The target was ferredoxin from Rhodymeniophycidae: MPKYQVTLIMPNSTATIECPDRDYILDIAEDSGIDLPYSCRVGGCYKCIGRIKDGSVNQQDQTILENKHLADNWVLTCAAYPKSNCTIITHQEDEFLN

The starting binder was a nanobody, numbered sequentially along its chain: DVQLVESGGGLVQPGGSLRLSCAYSGSLSGSYHMDWYRQAPGKERELVAGIKYIRRRYADSTNYADSVKGRFTISRDSAKNTVYLQMNSLKPEDTAVYYCNAFVLVSLSWDDYWGQGTQVTVSS

Here is the predicted structure of the unmutated complex.
Amino acid sequence: MPKYQVTLIMPNSTATIECPDRDYILDIAEDSGIDLPYSCRVGGCYKCIGRIKDGSVNQQDQTILENKHLADNWVLTCAAYPKSNCTIITHQEDEFLN
Amino acid sequence: DVQLVESGGGLVQPGGSLRLSCAYSGSLSGSYHMDWYRQAPGKERELVAGIKYIRRRYADSTNYADSVKGRFTISRDSAKNTVYLQMNSLKPEDTAVYYCNAFVLVSLSWDDYWGQGTQVTVSS
């Protein structure tokens, strides 16, 4: 099963998880003991939003990001599969909404 | 450590059915994938069907290779520590050794476990 190193840059720490390419990043982070923000878990709100610094994801299951947001590397971690090793800045809801 | 034992293989005529069982030892306490793979002579091992459990969602999710969709069904019975593959409408091209695989998150790393395989032969 393909899996990738996903580095999470959080406000006070950085961690790396191994996430299969068919699992959502939020889910595996939580199982790895890393608490990330969420509400809906289905890609329908901005609570889990992050920003891709490096690498790529598949977030075909998300429903609220526009093409301009996708082009600007916004990611809903609750509905994103990694497609490569990637680095994601988490806790970005305030940055997204401002 | 997780050990996997497949059973239920055999010889069956085209159009027939078989149910494979994968019994596992130990407890799967985190998120995990339980998959069925198959390998025909001279071919690479291929994913047939998978079932995953994501602890934080308390729910199973399944996936199937296109060649078996609508004919095969994966399920699990956690009380019996067993995953099943129900195979209906079997075809000669389904002839292979079928392997059970467990891919289990332990701490920060995924552990990979394989059974020994069970032969399925679909022939007149």

All structures and binding effects were predicted by computer rather than measured.

The first design changed leucine 108 to valine in CDR3, where the leucine rested against target Ser32. Once valine was in the sequence, predicted affinity was essentially unchanged, and the starting design remained the running best. Val108 only grazed target Glu18 and Ser32, suggesting that the leucine's packing contributed little.

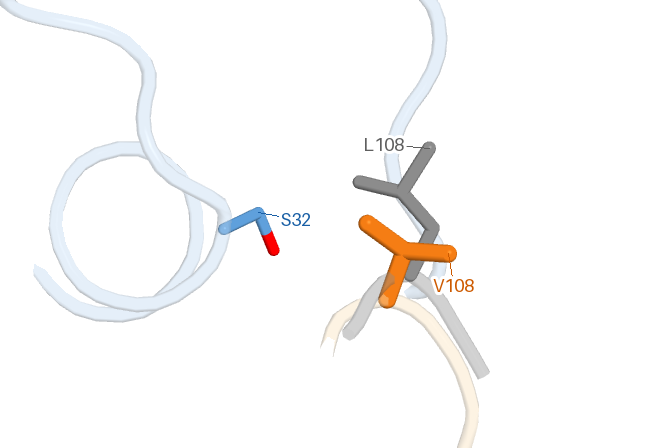
Leucine 108 to valine beside target Ser32, with the old side chain gray, the new one orange and target residues blue, as in all close-ups. Each close-up shows one of several predicted models, with close polar atoms joined by dashes; the text counts only contacts that most of the models share.

The next design changed serine 107 to tyrosine, replacing a CDR3 residue that brushed target Asp31. With tyrosine included, the binder was predicted to track the running best closely, and the edit was not kept. The ring found no stable contact with the target, which probably explained its lack of effect.

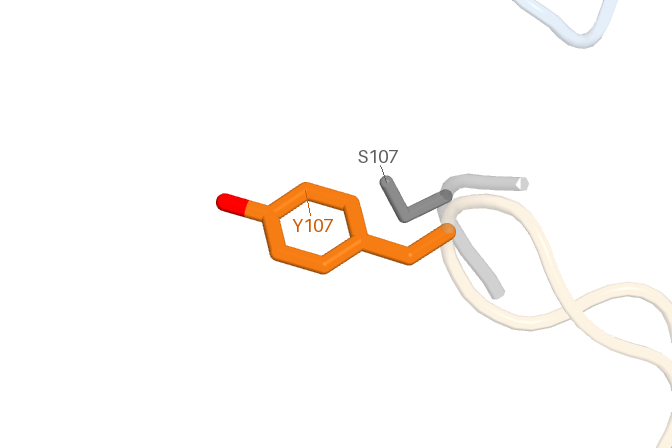
Serine 107 to tyrosine, with no target residue near enough to be drawn.

Serine 109 to threonine and tryptophan 110 to phenylalanine were made together in CDR3. The serine skimmed target Glu18, while the tryptophan hydrogen-bonded to the Glu18 backbone and lay against target Glu18, Pro20 and Ile28. The pair produced essentially unaltered binding in the model and was set aside. Thr109 lightly touched target Lys3 and Glu18, and Phe110 still covered Pro20 and Ile28 while its backbone bonded to Lys3 and Glu18. Another aromatic ring apparently sufficed on this nonpolar patch.

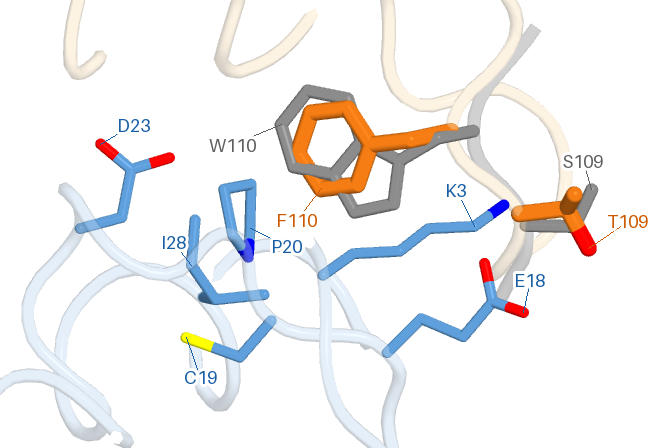
Serine 109 to threonine and tryptophan 110 to phenylalanine, near target Lys3, Glu18, Pro20 and Ile28.

Another design changed tryptophan 110 to lysine, removing the ring from target Glu18, Pro20 and Ile28. Lysine was expected to lower affinity sharply and was rejected. No reliable binding arrangement emerged. A flexible, charged chain was probably a poor cover for a surface that either aromatic ring could occupy.

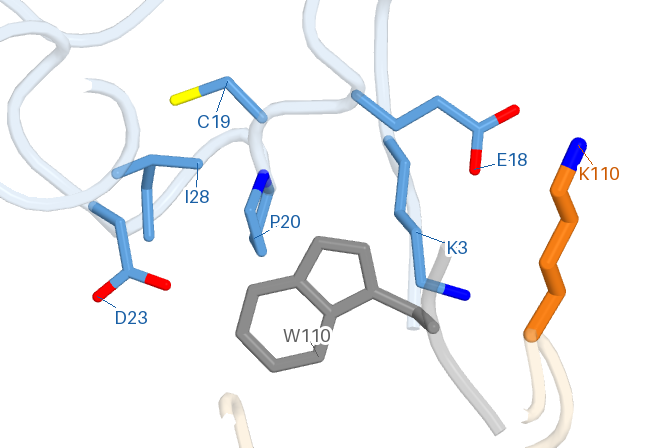
Tryptophan 110 to lysine, near target Glu18, Pro20 and Ile28.

In CDR1, serine 31 to asparagine replaced a hydrogen-bond partner of target Asp31. Put simply, the edit made the modelled binder stick less tightly, and serine stayed. Asn31 made only glancing contact with target Asp27, Ile28 and Asp31, and binder Leu105 lost its packing on Asp31. The longer amide seemed to fit poorly where a small hydroxyl had served.

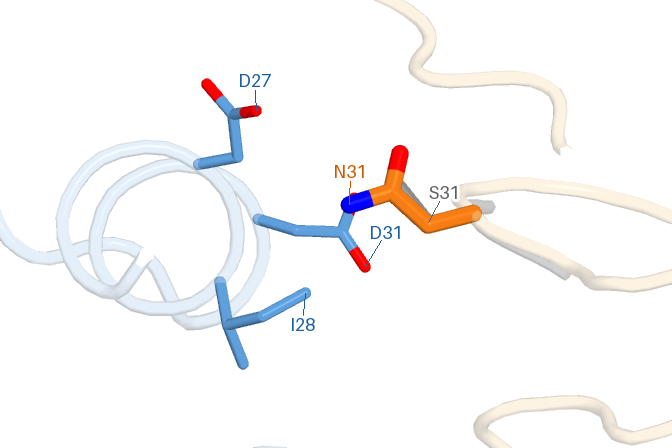
Serine 31 to asparagine, near target Asp27, Ile28 and Asp31.

One design combined arginine 56 to valine in CDR2 with leucine 108 to valine. The arginine lay against target Glu30, and the leucine against target Ser32. This variant was predicted to gain affinity and became the running best, with both edits carried forward. Val56 packed against Asp27, Glu30 and Asp31 on the target helix, and binder Arg55 gained packing on Asp31. Val108 again made only faint contact and had been neutral alone, so position 56 was the likelier source of the gain. The arginine had formed no salt bridge, and a compact side chain may have sat more snugly on the helix.

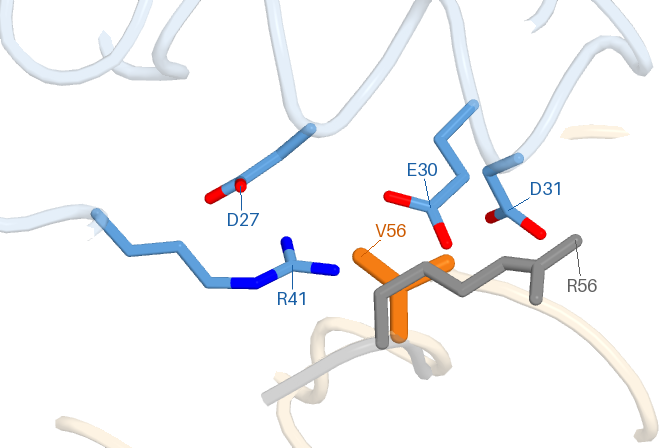
Arginine 56 to valine, near target Asp27, Glu30, Asp31 and Arg41.

Arginine 55 to lysine altered the neighboring CDR2 residue, which packed against target Asp31 and formed a salt bridge with it. With lysine in place, computed affinity stayed about the same, and arginine was retained. Lys55 scarcely reached Asp31, implying that the salt bridge added little.

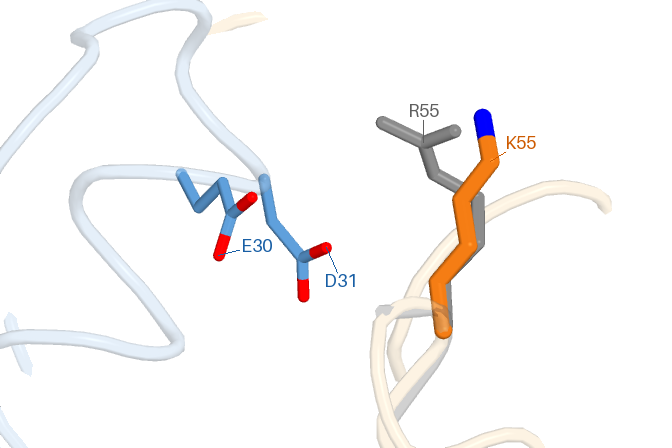
Arginine 55 to lysine, near target Glu30 and Asp31.

Histidine 33 to tyrosine enlarged a CDR1 residue that touched target Met1 and Arg22 and hydrogen-bonded to target Asp23. As long as tyrosine was included, the binder was expected to underperform the running best, so it was dropped. Tyr33 kept the Met1 and Asp23 contacts but lost Arg22, as did binder Asn63, and binder Trp110 left target Ile28. New CDR3 backbone bonds to target Glu18 and Ser32 evidently did not compensate. The larger ring may have disturbed the fit around Arg22.

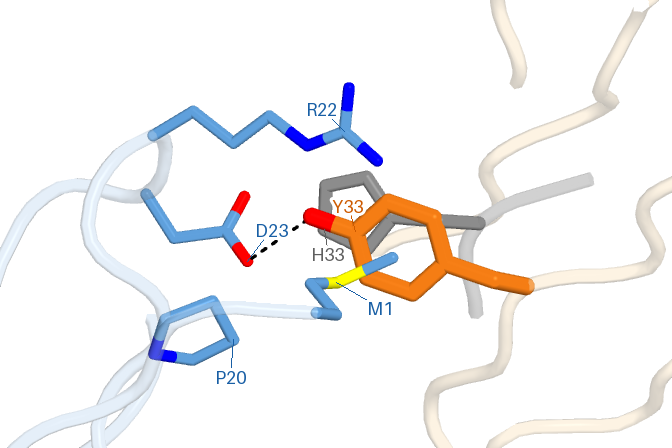
Histidine 33 to tyrosine, near target Met1, Pro20, Arg22 and Asp23.

Serine 109 to threonine was then made alone, at the light contact with target Glu18. It produced no real change in predicted binding and was not adopted. Thr109 touched Glu18 just as faintly, so the added methyl group apparently found nothing to pack against.

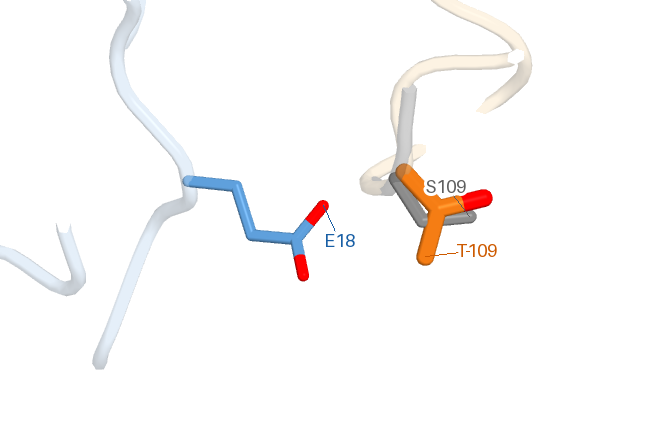
Serine 109 to threonine, beside target Glu18.

Serine 31 to lysine replaced a residue that now bonded to target Asp31 through both backbone and side chain. The edit was expected to reduce affinity greatly and was discarded. The binder could not be placed on the target with confidence. Although lysine complemented the nearby acidic residues in charge, it was probably too long for this site.

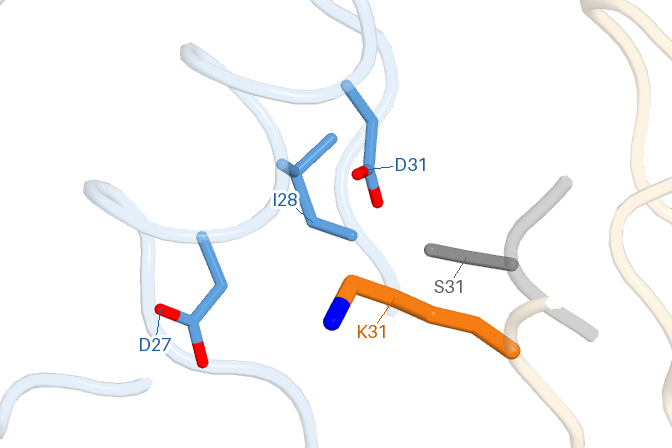
Serine 31 to lysine, near target Asp27, Ile28 and Asp31.

Serine 109 to alanine removed the hydroxyl that lay near target Glu18. In the prediction, the binder stuck about as tightly as before, and serine was left in place. Ala109 kept the same marginal contact, suggesting that the hydroxyl was dispensable.

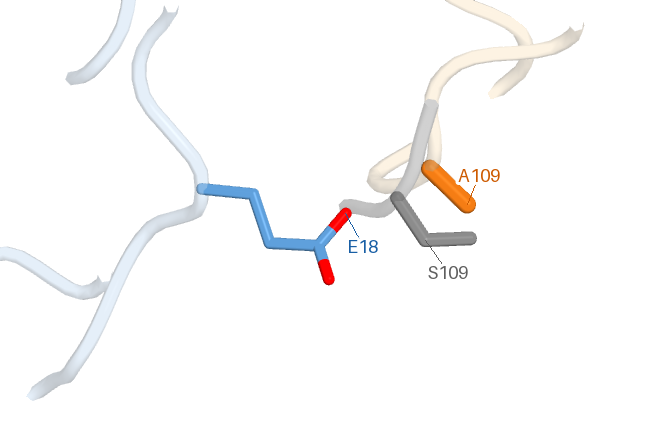
Serine 109 to alanine, beside target Glu18.

Glycine 30 to methionine in CDR1 was paired with phenylalanine 103 to isoleucine in CDR3. The glycine grazed target Asp31, and the phenylalanine packed against target Met1 and Pro20. The variant was predicted to lose much of its affinity, and neither edit was kept. Met30 made no lasting contact, and Ile103 touched only Met1. These modest changes did not explain so large a loss. Replacing a flexible glycine might have strained CDR1, but the two edits could not be separated.

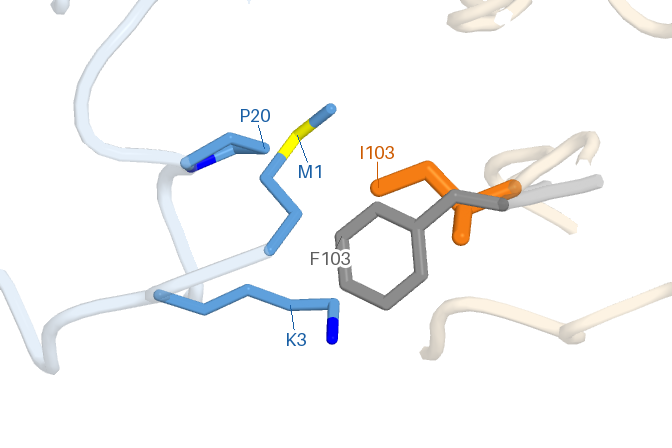
Phenylalanine 103 to isoleucine, near target Met1, Lys3 and Pro20.

Histidine 33 to serine was combined with serine 107 to glycine. The histidine engaged target Met1, Arg22 and Asp23, whereas the serine only skirted target Asp31 and Ser32. Once both edits were present, modelled affinity was far lower, and they were abandoned. No dependable complex was obtained. Loss of the well-connected histidine was a plausible cause, although glycine could also have loosened CDR3.

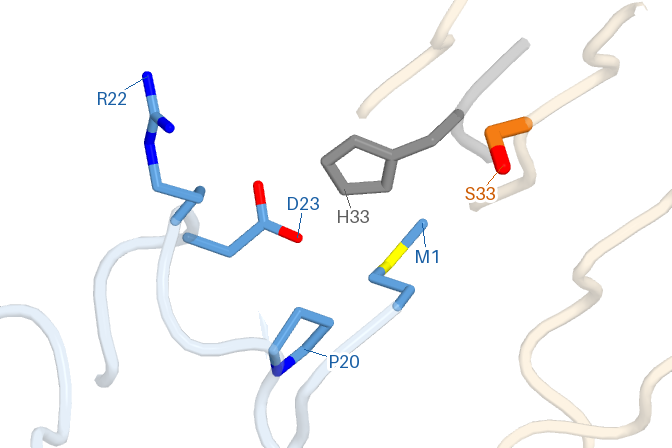
Histidine 33 to serine, near target Met1, Pro20, Arg22 and Asp23.

Arginine 57 to proline changed a CDR2 residue that formed a salt bridge with target Asp27, packed against target Tyr24, Asp27 and Arg41, and bonded to the Arg41 backbone despite their like charges. With proline included, the binder was predicted to fall short of the running best, and arginine stayed. Pro57 had no persistent target contact, and binder Ile54 and Val56 both lost Asp27. Proline lacked the arginine's reach and charge, and may also have bent the loop away.

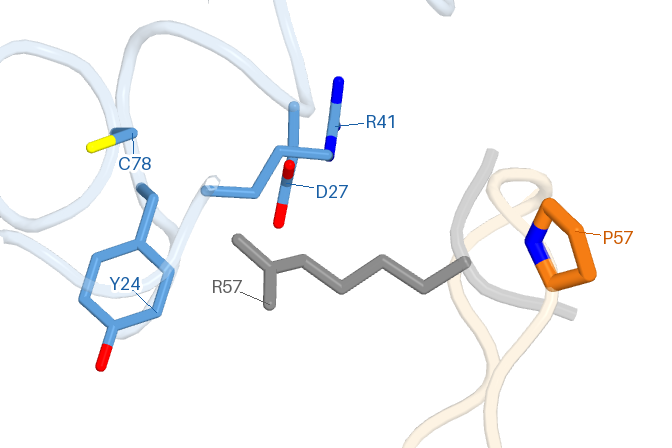
Arginine 57 to proline, near target Tyr24, Asp27, Arg41 and Cys78.

Serine 107 to histidine and serine 109 to glutamine replaced residues that lightly touched the target, the former at Asp31 and Ser32 and the latter at Glu18. Together they produced much the same computed binding and were not carried forward. His107 brushed Asp31 and Gln109 brushed Glu18, while binder Arg55 gained a bond to the target Asp31 backbone. Both positions appeared peripheral enough to accept larger side chains.

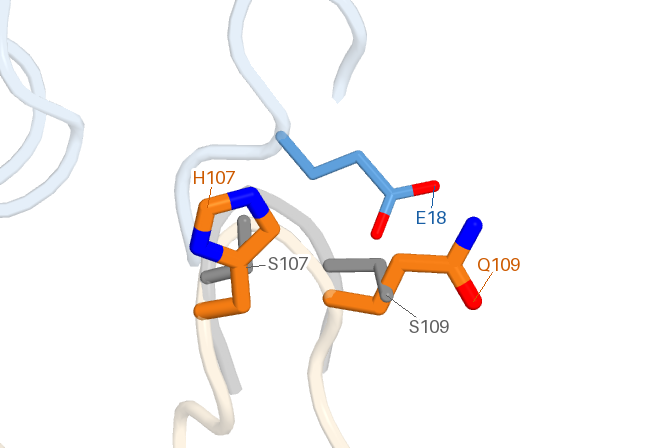
Serine 107 to histidine and serine 109 to glutamine, with target Glu18.

Serine 31 to asparagine was revisited in the running best, where the serine's backbone and side chain bonded to target Asp31. The edit was again expected to lower affinity and was rejected. Asn31 kept a side-chain bond but lost the backbone one. Binder Arg55 and Leu105 no longer packed on Asp31, and binder Trp110 lost target Ile28 while gaining a backbone bond to target Lys3. As with lysine, extra length probably prevented a close approach to the helix.

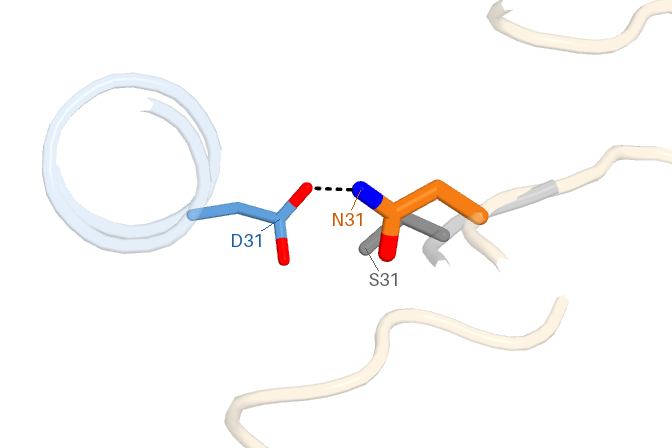
Serine 31 to asparagine, beside target Asp31.

Aspartate 35 to phenylalanine replaced the binder's salt-bridge partner for target Arg22. Put simply, the binder was predicted to stick less tightly, and aspartate was retained. Phe35 packed against target Met1 instead, and binder Asn63 lost its bond to Arg22. The new nonpolar contact apparently could not make up for the lost charge pair.

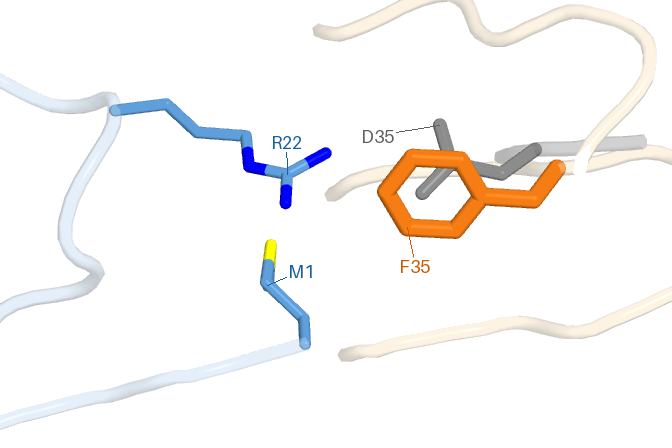
Aspartate 35 to phenylalanine, near target Met1 and Arg22.

Phenylalanine 103 to alanine removed the ring that lay against target Met1 and Pro20. This variant was predicted to gain affinity and became the running best. Ala103 still touched Met1. The backbones of binder Ser107 and Val108 bonded to target Ser32 and Glu18, respectively, and binder Arg55 bonded to the target Asp31 backbone. Removing bulk may have let CDR3 settle against the target strand. The earlier loss with isoleucine here therefore more likely reflected its branched shape or the accompanying Met30 than the missing ring.

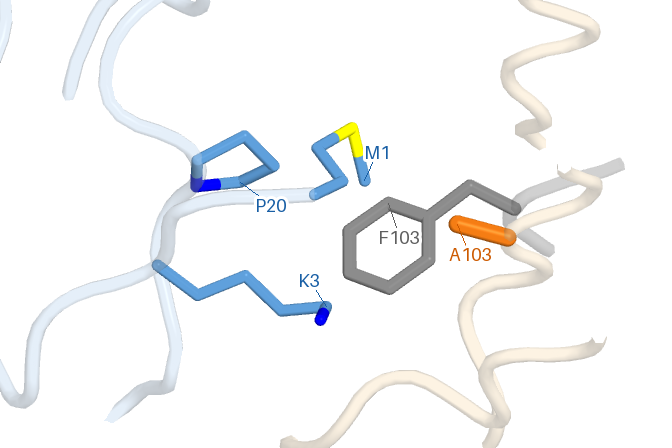
Phenylalanine 103 to alanine, near target Met1, Lys3 and Pro20.

Isoleucine 54 to leucine reshaped a CDR2 residue that rested on target Asp27. With leucine in the sequence, predicted affinity was higher, and the edit was kept. Leu54 reached target Ile28 as well as Asp27, the backbones of binder Arg55 and Val56 bonded to target Asp31, and binder Val108 packed on target Ile17. The gain came despite the loss of the Arg55 salt bridge and of binder Asn63's bond to target Arg22. Branching farther from the backbone probably let leucine fit the helix better.

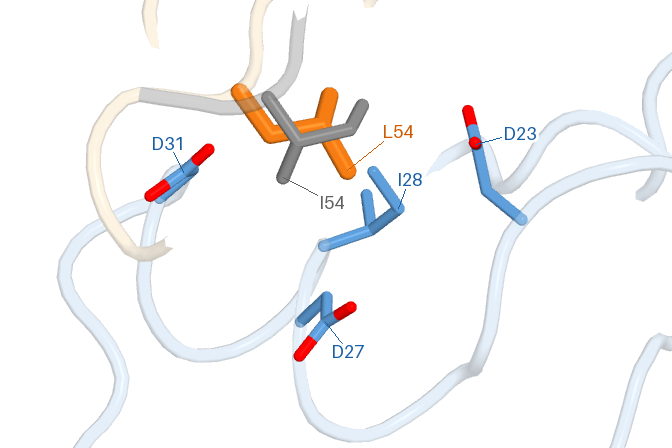
Isoleucine 54 to leucine, near target Asp23, Asp27, Ile28 and Asp31.

The best design overall carried Leu54, Val56, Ala103 and Val108. It had a confidently modelled interface and was predicted to bind far better than the starting nanobody: DVQLVESGGGLVQPGGSLRLSCAYSGSLSGSYHMDWYRQAPGKERELVAGIKYLRVRYADSTNYADSVKGRFTISRDSAKNTVYLQMNSLKPEDTAVYYCNAAVLVSVSWDDYWGQGTQVTVSS

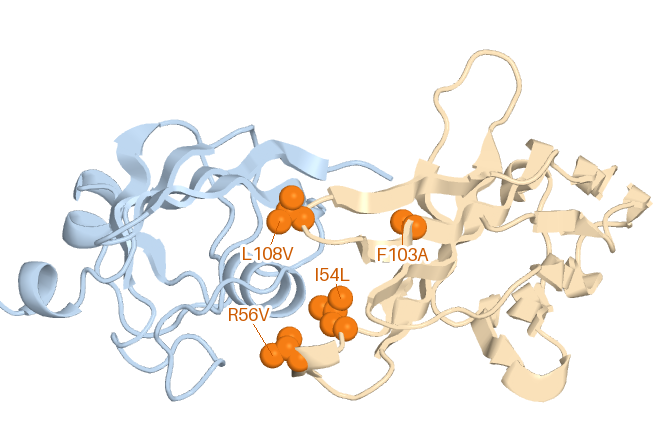
The final complex, with the target pale blue, the binder pale orange and side chains that differ from the start shown as orange spheres.

Taken together, the predictions favored a close fit against the target helix from Asp27 to Ser32, with a small hydrogen-bonding serine at binder position 31, leucine at 54 and compact valine at 56. They favored charges with specific partners: binder Arg57 with target Asp27, and binder Asp35 with target Arg22. Binder His33 and the unedited Lys52 engaged target Arg22 and Asp23. In CDR3, they favored an aromatic ring at 110 over target Pro20 and a small residue at 103, while positions 107 to 109 tolerated the side chains tried, as did 55 in CDR2.

The predictions argued against longer side chains at binder position 31, tyrosine at 33, phenylalanine at 35, proline at 57 and lysine at 110, and against the pairings of Met30 with Ile103 and Ser33 with Gly107. Although much of this target surface was acidic, shape appeared to matter more than added positive charge.